# Substitutions in a minibinder against a DUF6894 domain-containing protein

The target was a DUF6894 domain-containing protein.

Target sequence: MPRYFFNTRIGDELIVDPDGEDLRNPDRAWEVARQMILEVVKSEGTQPALLEAVIEVTDSDGEIVLEFPFTEALLDMPDQSATRH

Starting binder: RRFRYYRYEYYYYYIAAYLRERGAGAEAARESPERRRTIRRAARKMKRFLNPYFRRRGLEPLKQ

Here is the predicted structure of the unmutated complex.
């Protein structure tokens, strides 16, 4: 089963995922990256600095499989803080 | 209904989305709970890795 590493590029730093996750294919990696961002953002104490972060998913050869900016996942969130009805 | 505001030219991103549609049809029968566990594990790891970065910058750490 292929292993994918969910690295985080934020500011001028790259935070490497040392373990990775065994996933069947790149489609699974895309799903995990998207949901990871949503899970992290929903935590109490979300930081505006997260808007600068990008998930950089690599395979075991170090090749970039996909890049998923936090802003892209956040722009897909329902942003309805109050419908007054 | 809004336009998607941008798309990256991530060749692998488009391929992954295509495979996801095909894989979801086959995988939906078998593996949703495992996917949830993987997502939660990966999110916990990301928060552990990001919090030192936030602390170095004097920012409030994310909750674990």
């Amino acid at each position: 089963m292929p292993r994918y590493f969910f690295n985080t590029r934020i500011g001028d730093e790259l935070i490497v995922d040392p373990d990775g996750e065994d996933l069947r294919n790149p489609d699974r990696a895309w799903e995990v990256a998207r949901q990871m961002i949503l899970e992290v953002v929903k935590s109490e104490g979300t930081q505006p600095a997260l808007l600068e972060a990008v998930i950089e998913v690599t395979d075991s050869d170090g090749e970039i499989v996909l890049e998923f900016p936090f802003t892209e996942a956040l722009l897909d969130m329902p942003d309805q803080s109050a419908t007054r009805h | 209904r809004r336009f998607r505001y941008y798309r990256y030219e991530y060749y692998y991103y488009y391929i992954a989305a295509y495979l996801r549609e095909r894989g979801a049809g086959a995988e939906a029968a078998r593996e949703s709970p495992e996917r949830r566990r993987t997502i939660r594990r990966a999110a916990r790891k990301m928060k552990r890795f990001l919090n030192p970065y936030f602390r170095r910058r004097g920012l409030e750490p994310l909750k674990q």

All structures and binding effects described here were computed, not measured.

## K45E

Against the target, the K45E variant was predicted to perform worse than the starting binder, which remained the template (the best design so far, on which each variant was built). K45, in binder helix 3, had formed salt bridges with target D17 and E21 and a hydrogen bond to the G20 backbone. The variant could not be placed reliably, probably because this acidic patch repelled glutamate.

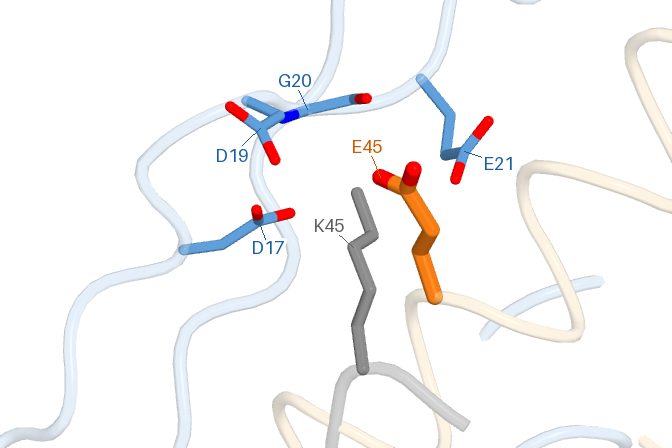
K45E overlaid on the earlier pose, with the old side chain gray, the new one orange and target D17, D19, G20 and E21 blue. In every panel, a dashed line is a polar contact in that particular model; the description keeps to bonds found in a majority of the models.

## K63R

This design examined K63R, and predicted binding was essentially unaffected. In the binder's terminal loop, lysine had rested against target E44, whereas arginine hydrogen-bonded to it through the backbone. The pose shifted and binder L62 met target Q47, but with no net benefit the template kept lysine.

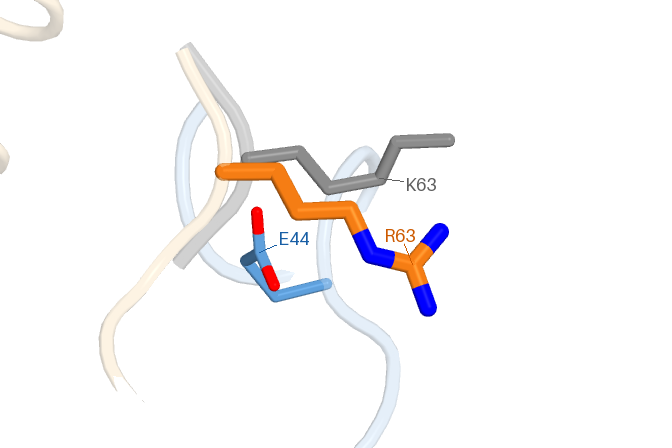
K63R beside target E44.

## M46Y

With M46Y, the binder's engagement with the target was expected to be impaired. Methionine had reached from helix 3 into a hydrophobic cluster of target M36, V40, I55 and F70. No dependable pose emerged for tyrosine, whose rigid ring and polar hydroxyl may have fitted that space poorly.

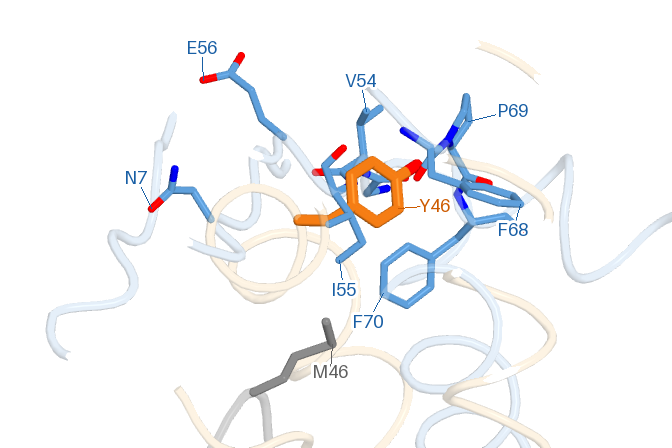
M46Y overlaid on the earlier pose, near target residues including I55 and F70.

## I39K/A43Y

Following I39K/A43Y, predicted affinity decreased relative to the template. In helix 3, I39 had lain against target V32 and Q35, and A43 against target E39. The variant's placement was uncertain. Either a charge at a hydrophobic contact or a large ring in place of a methyl group could have been responsible.

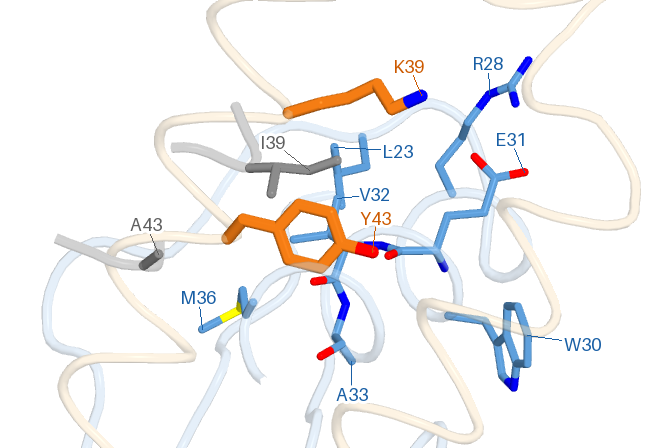
I39K/A43Y overlaid on the earlier pose, near target residues including E31, V32 and M36.

## R20K/R56N

The computed effect of R20K/R56N on binding was neutral, and neither substitution was kept. In helix 1, position 20 exchanged a salt bridge with target D27 for proximity to the like-charged target R28. In helix 3, position 56 lost its salt bridge with target E13. A shifted pose brought binder Y10 to target E72 and binder Y14 to target D76, perhaps compensating.

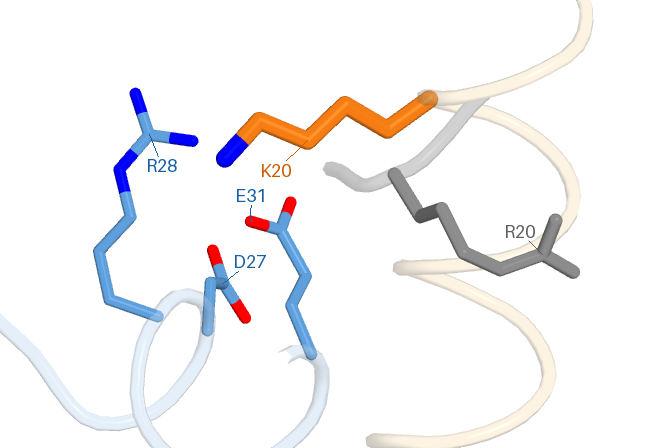
R20K near target D27, R28 and E31, with the old binder overlaid on the new pose.

## R56H

Judged against the template, R56H conferred diminished binding in the prediction. Arginine had paired with target E13, and the histidine variant had no well-defined pose. Losing that salt bridge was an incomplete explanation, since the previous design had lost it without an overall penalty.

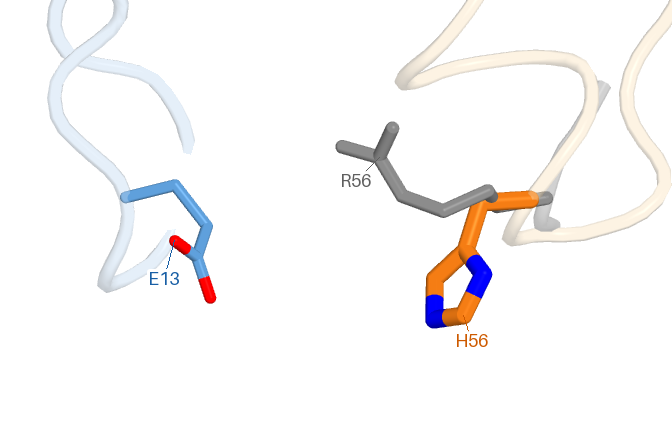
R56H beside target E13.

## E31D

The E31D variant was predicted to perform on par with the template and was set aside. Neither acidic residue at this binder loop position held a steady target contact. The pose moved and binder R20 lost its salt bridge with target D27, suggesting that this pair was dispensable.

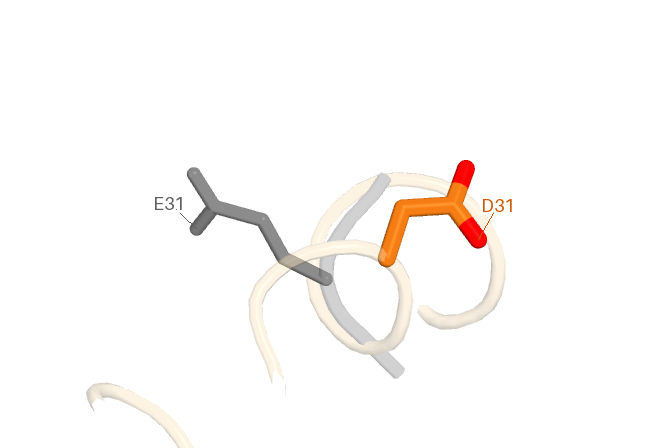
E31D with the old binder overlaid on the new pose and no target residue close enough to draw.

## L59K

Next came L59K, which diminished modelled binding. Leucine, in the binder's terminal loop, had only grazed target Q47 and A49, yet the lysine variant could not be positioned with confidence. Such light contacts did not readily explain the loss.

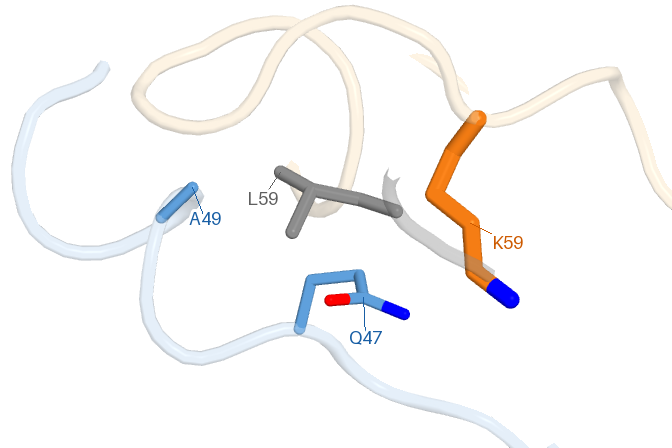
L59K overlaid on the earlier pose, beside target Q47 and A49.

## L62S

Once the binder took on L62S, its engagement was predicted to suffer. This loop leucine had made a hydrophobic contact with target L50. Serine left the binding mode unresolved, plausibly because it was too small and polar to cover the same surface.

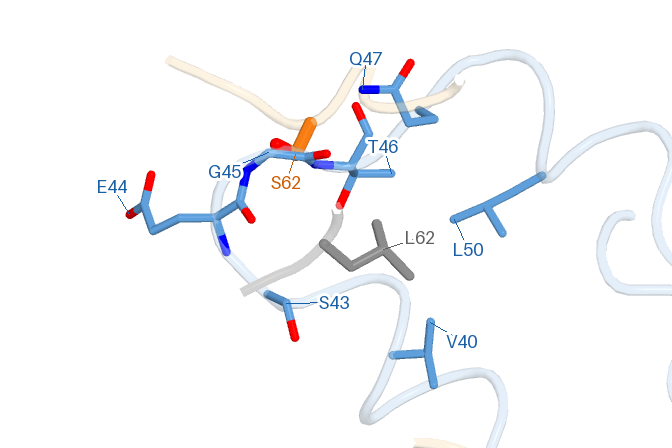
L62S overlaid on the earlier pose, near target residues including E44, Q47 and L50.

## F54W

With the template as reference, computed affinity fell following F54W. The helix 3 phenylalanine had nestled against target Q47 and L50. Tryptophan kept the aromatic character but yielded no reliable pose, suggesting limited room for a larger ring system.

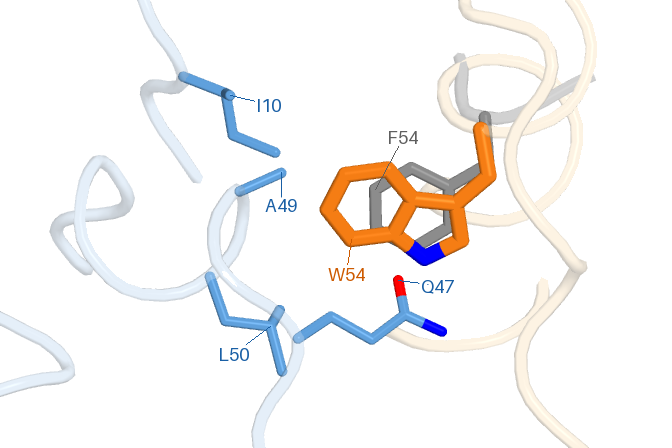
F54W among target I10, Q47, A49 and L50.

## E31T

The predicted effect of E31T on binding was positive, and this design became the template. Like glutamate, threonine made no steady target contact. The pose shifted, however, setting binder Y12 against target V41, T46 and Q47 while binder R20 parted from target D27. Since aspartate had brought no gain, removing a negative charge may have helped against this acidic target.

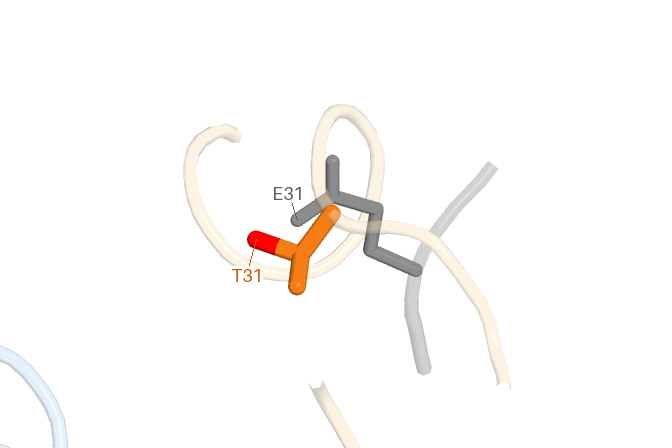
E31T with the old binder overlaid on the new pose and no target residue within drawing range.

## F49R

Compared with the new template, F49R conferred improved predicted binding and was carried forward. Phenylalanine in helix 3 had leaned on target I15 and P18. Arginine still touched target I15, and added a salt bridge with target D17 and a hydrogen bond to the target F6 backbone. Its hydrocarbon stem and charged tip apparently suited this mixed surface.

Nearby, binder K45 gave up its own bridge to D17, while binder A42 and L50 gained contacts with target E21 and T8, respectively.

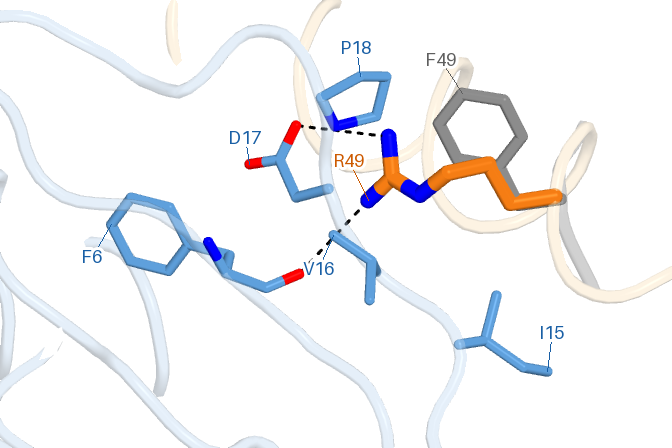
F49R beside target F6, I15, V16, D17 and P18.

## R57P

The R57P variant was predicted to perform far worse than the template. There, R57 had only brushed target D12, so little direct contact was at stake, yet the variant had no trustworthy pose. Proline lacks a backbone amide hydrogen and restricts the chain's geometry, so it may have distorted the end of helix 3.

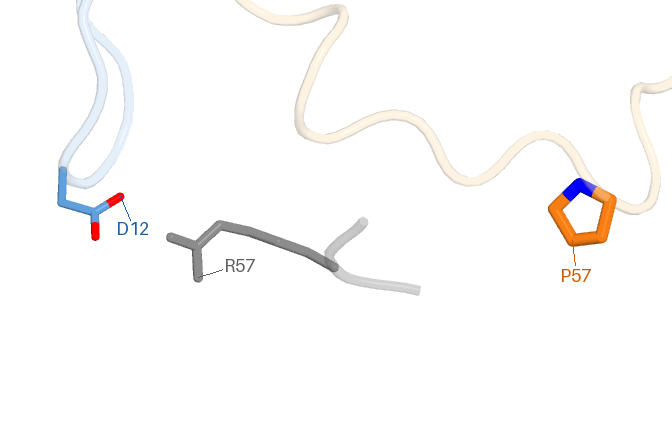
R57P overlaid on the earlier pose, near target D12.

## E60P

This design examined E60P, which enhanced computed binding and joined the template. In the terminal loop, proline preserved the backbone hydrogen bond that glutamate had made to target Q47. Binder Y12 gained a hydrogen bond to target T46 and binder Y13 settled against target Q47, although binder L62 lost touch with that glutamine. Proline may have stiffened the loop in a useful shape, and shedding another negative charge could also have helped.

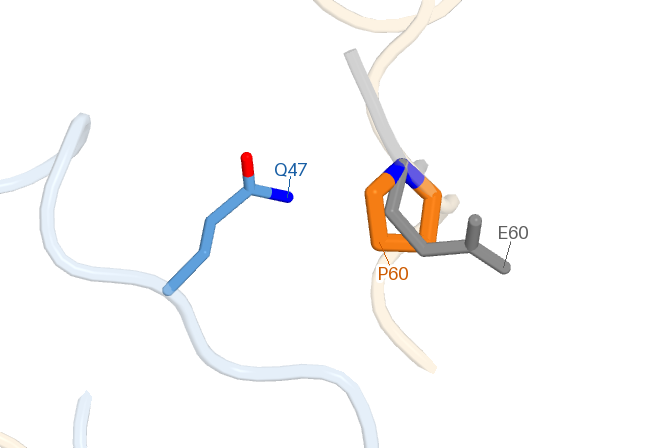
E60P beside target Q47.

## I15Y

With I15Y, the binder was expected to engage the target less well. Isoleucine in helix 1 had scarcely reached target L74, whereas tyrosine pressed against both L74 and M77. However, binder Y12 lost its hydrogen bond to target T46, and binder Y13 left target Q47 and P48. The local gain seemingly cost more valuable contacts, and the template kept isoleucine.

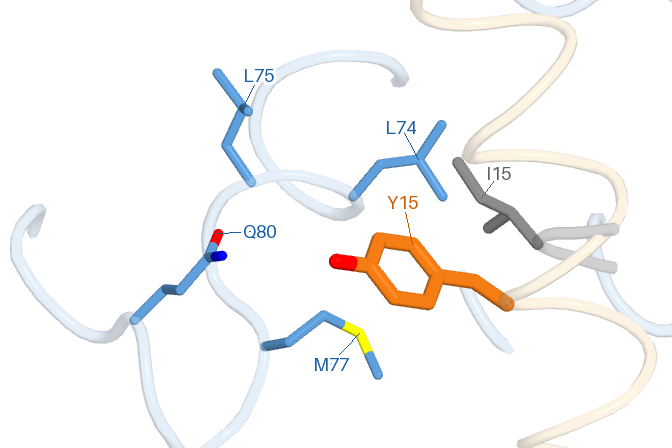
I15Y near target L74, L75, M77 and Q80.

## M46L

Predicted affinity was maintained following M46L. In the template, methionine had contacted target T8, M36, I55 and F70, while leucine touched target M36 and V40. Taken with M46Y, this suggested that the pocket accepted medium-sized aliphatic side chains more readily than a bulky polar ring. Methionine stayed in the template.

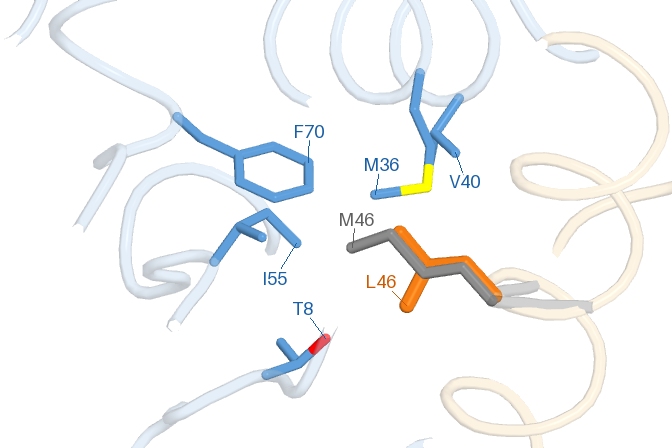
M46L among target T8, M36, V40, I55 and F70.

## Y11F/T31M

The modelled effect of Y11F/T31M on binding was positive, and both substitutions entered the template. In helix 1, Y11 had lacked a steady partner, and phenylalanine only skimmed target L75. In the loop, methionine turned threonine's glancing contact with target Q35 into a fuller one, presumably through its longer reach. Binder Y12 also gained a contact with target L50, and binder I15 with target L74. Neither substitution was tested alone, so the credit could not be divided.

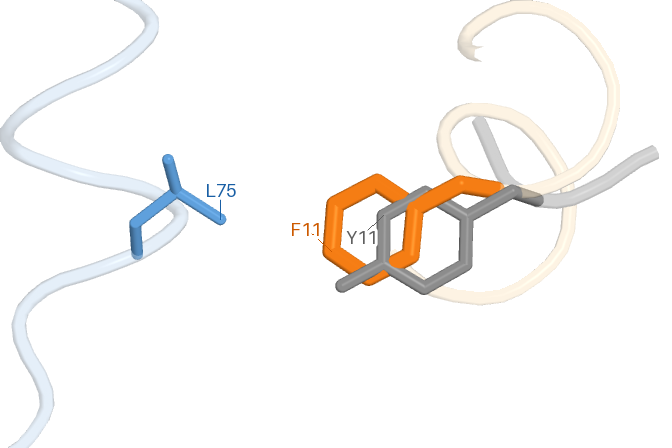
Y11F beside target L75.

## A43V

Judged against the template, A43V conferred weaker predicted binding. Alanine in helix 3 had touched target E39, and valine extended that contact to target M36 and V40. Meanwhile, binder Y12 lost its hydrogen bond to target T46 and its contacts with target L50 and L74. The branched side chain may have acted as a wedge, disturbing the fit of helix 1.

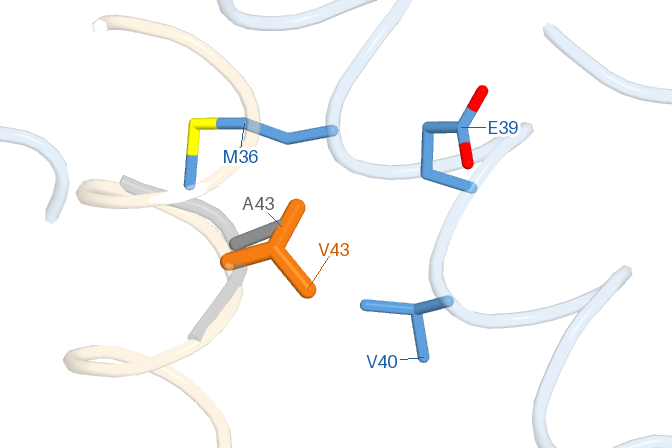
A43V against target M36, E39 and V40.

## Y13F/R41M

Against the target, the Y13F/R41M variant was computed to perform far worse than the template. In helix 1, Y13 had covered target Q47 and P48, whereas phenylalanine lay against target T46. In helix 3, methionine made no lasting contact to replace the salt bridge between R41 and target E21. Binder Y12 also came away from target L50 and L74. The missing hydroxyl, the missing charge or both could have caused the drop.

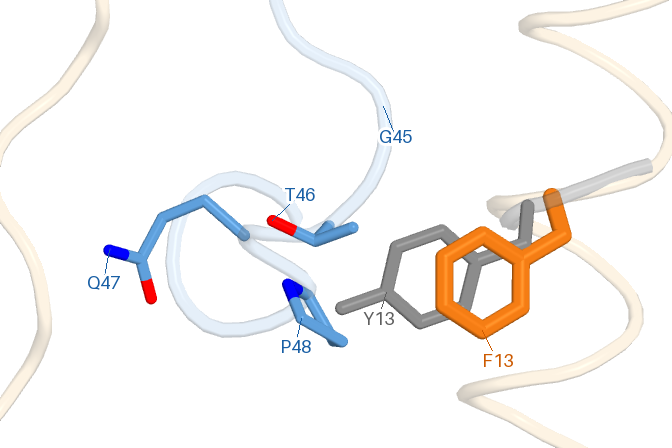
Y13F near target G45, T46, Q47 and P48.

## The final design: Y11F/E31M/F49R/E60P

The best design of the series was the template established by Y11F/T31M, and it was predicted to bind far better than the starting binder.

Final sequence: RRFRYYRYEYFYYYIAAYLRERGAGAEAARMSPERRRTIRRAARKMKRRLNPYFRRRGLPPLKQ

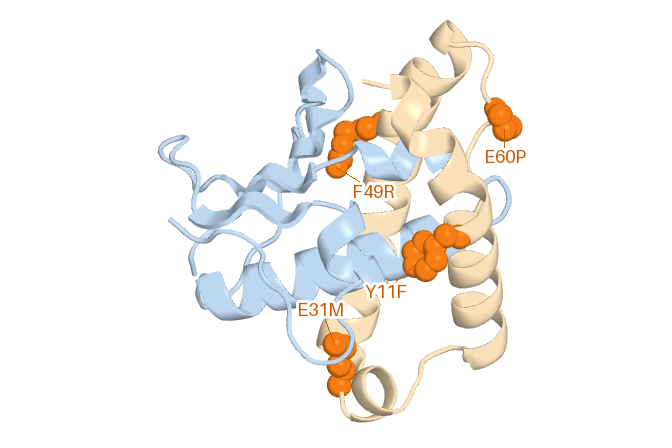
The final complex, with the target pale blue, the binder pale orange and the side chains that differ from the start shown as orange spheres.

## What the predictions favored

Along binder helix 3, the predictions favored hydrophobic side chains of the right size. Position 46 took methionine or leucine in the pocket around target M36, position 43 did best as alanine, and position 54 preferred phenylalanine to tryptophan. Binder I39 and Y53 extended this face, and leucine did better than lysine at loop position 59 or serine at 62.

Positive charges lined up with the target's acidic residues. In the final model, binder R35, R41, K45 and R49 paired with target E31, E21, D19 and D17, respectively, and binder R56 and R57 with target E13. Single substitutions supported a basic side chain most clearly at 45 and 49.

In helix 1, the aromatic Y12 and Y13 covered the region around target Q47 and P48, and designs that loosened their hold fared worse even when they added contacts elsewhere. In the binder's loops, the predictions favored an uncharged residue at 31 and proline at 60. They argued against an acid at 45, extra bulk at 15, 43, 46 or 54, histidine at 56, proline in the helix at 57, and giving up the Y13 hydroxyl and R41 charge together.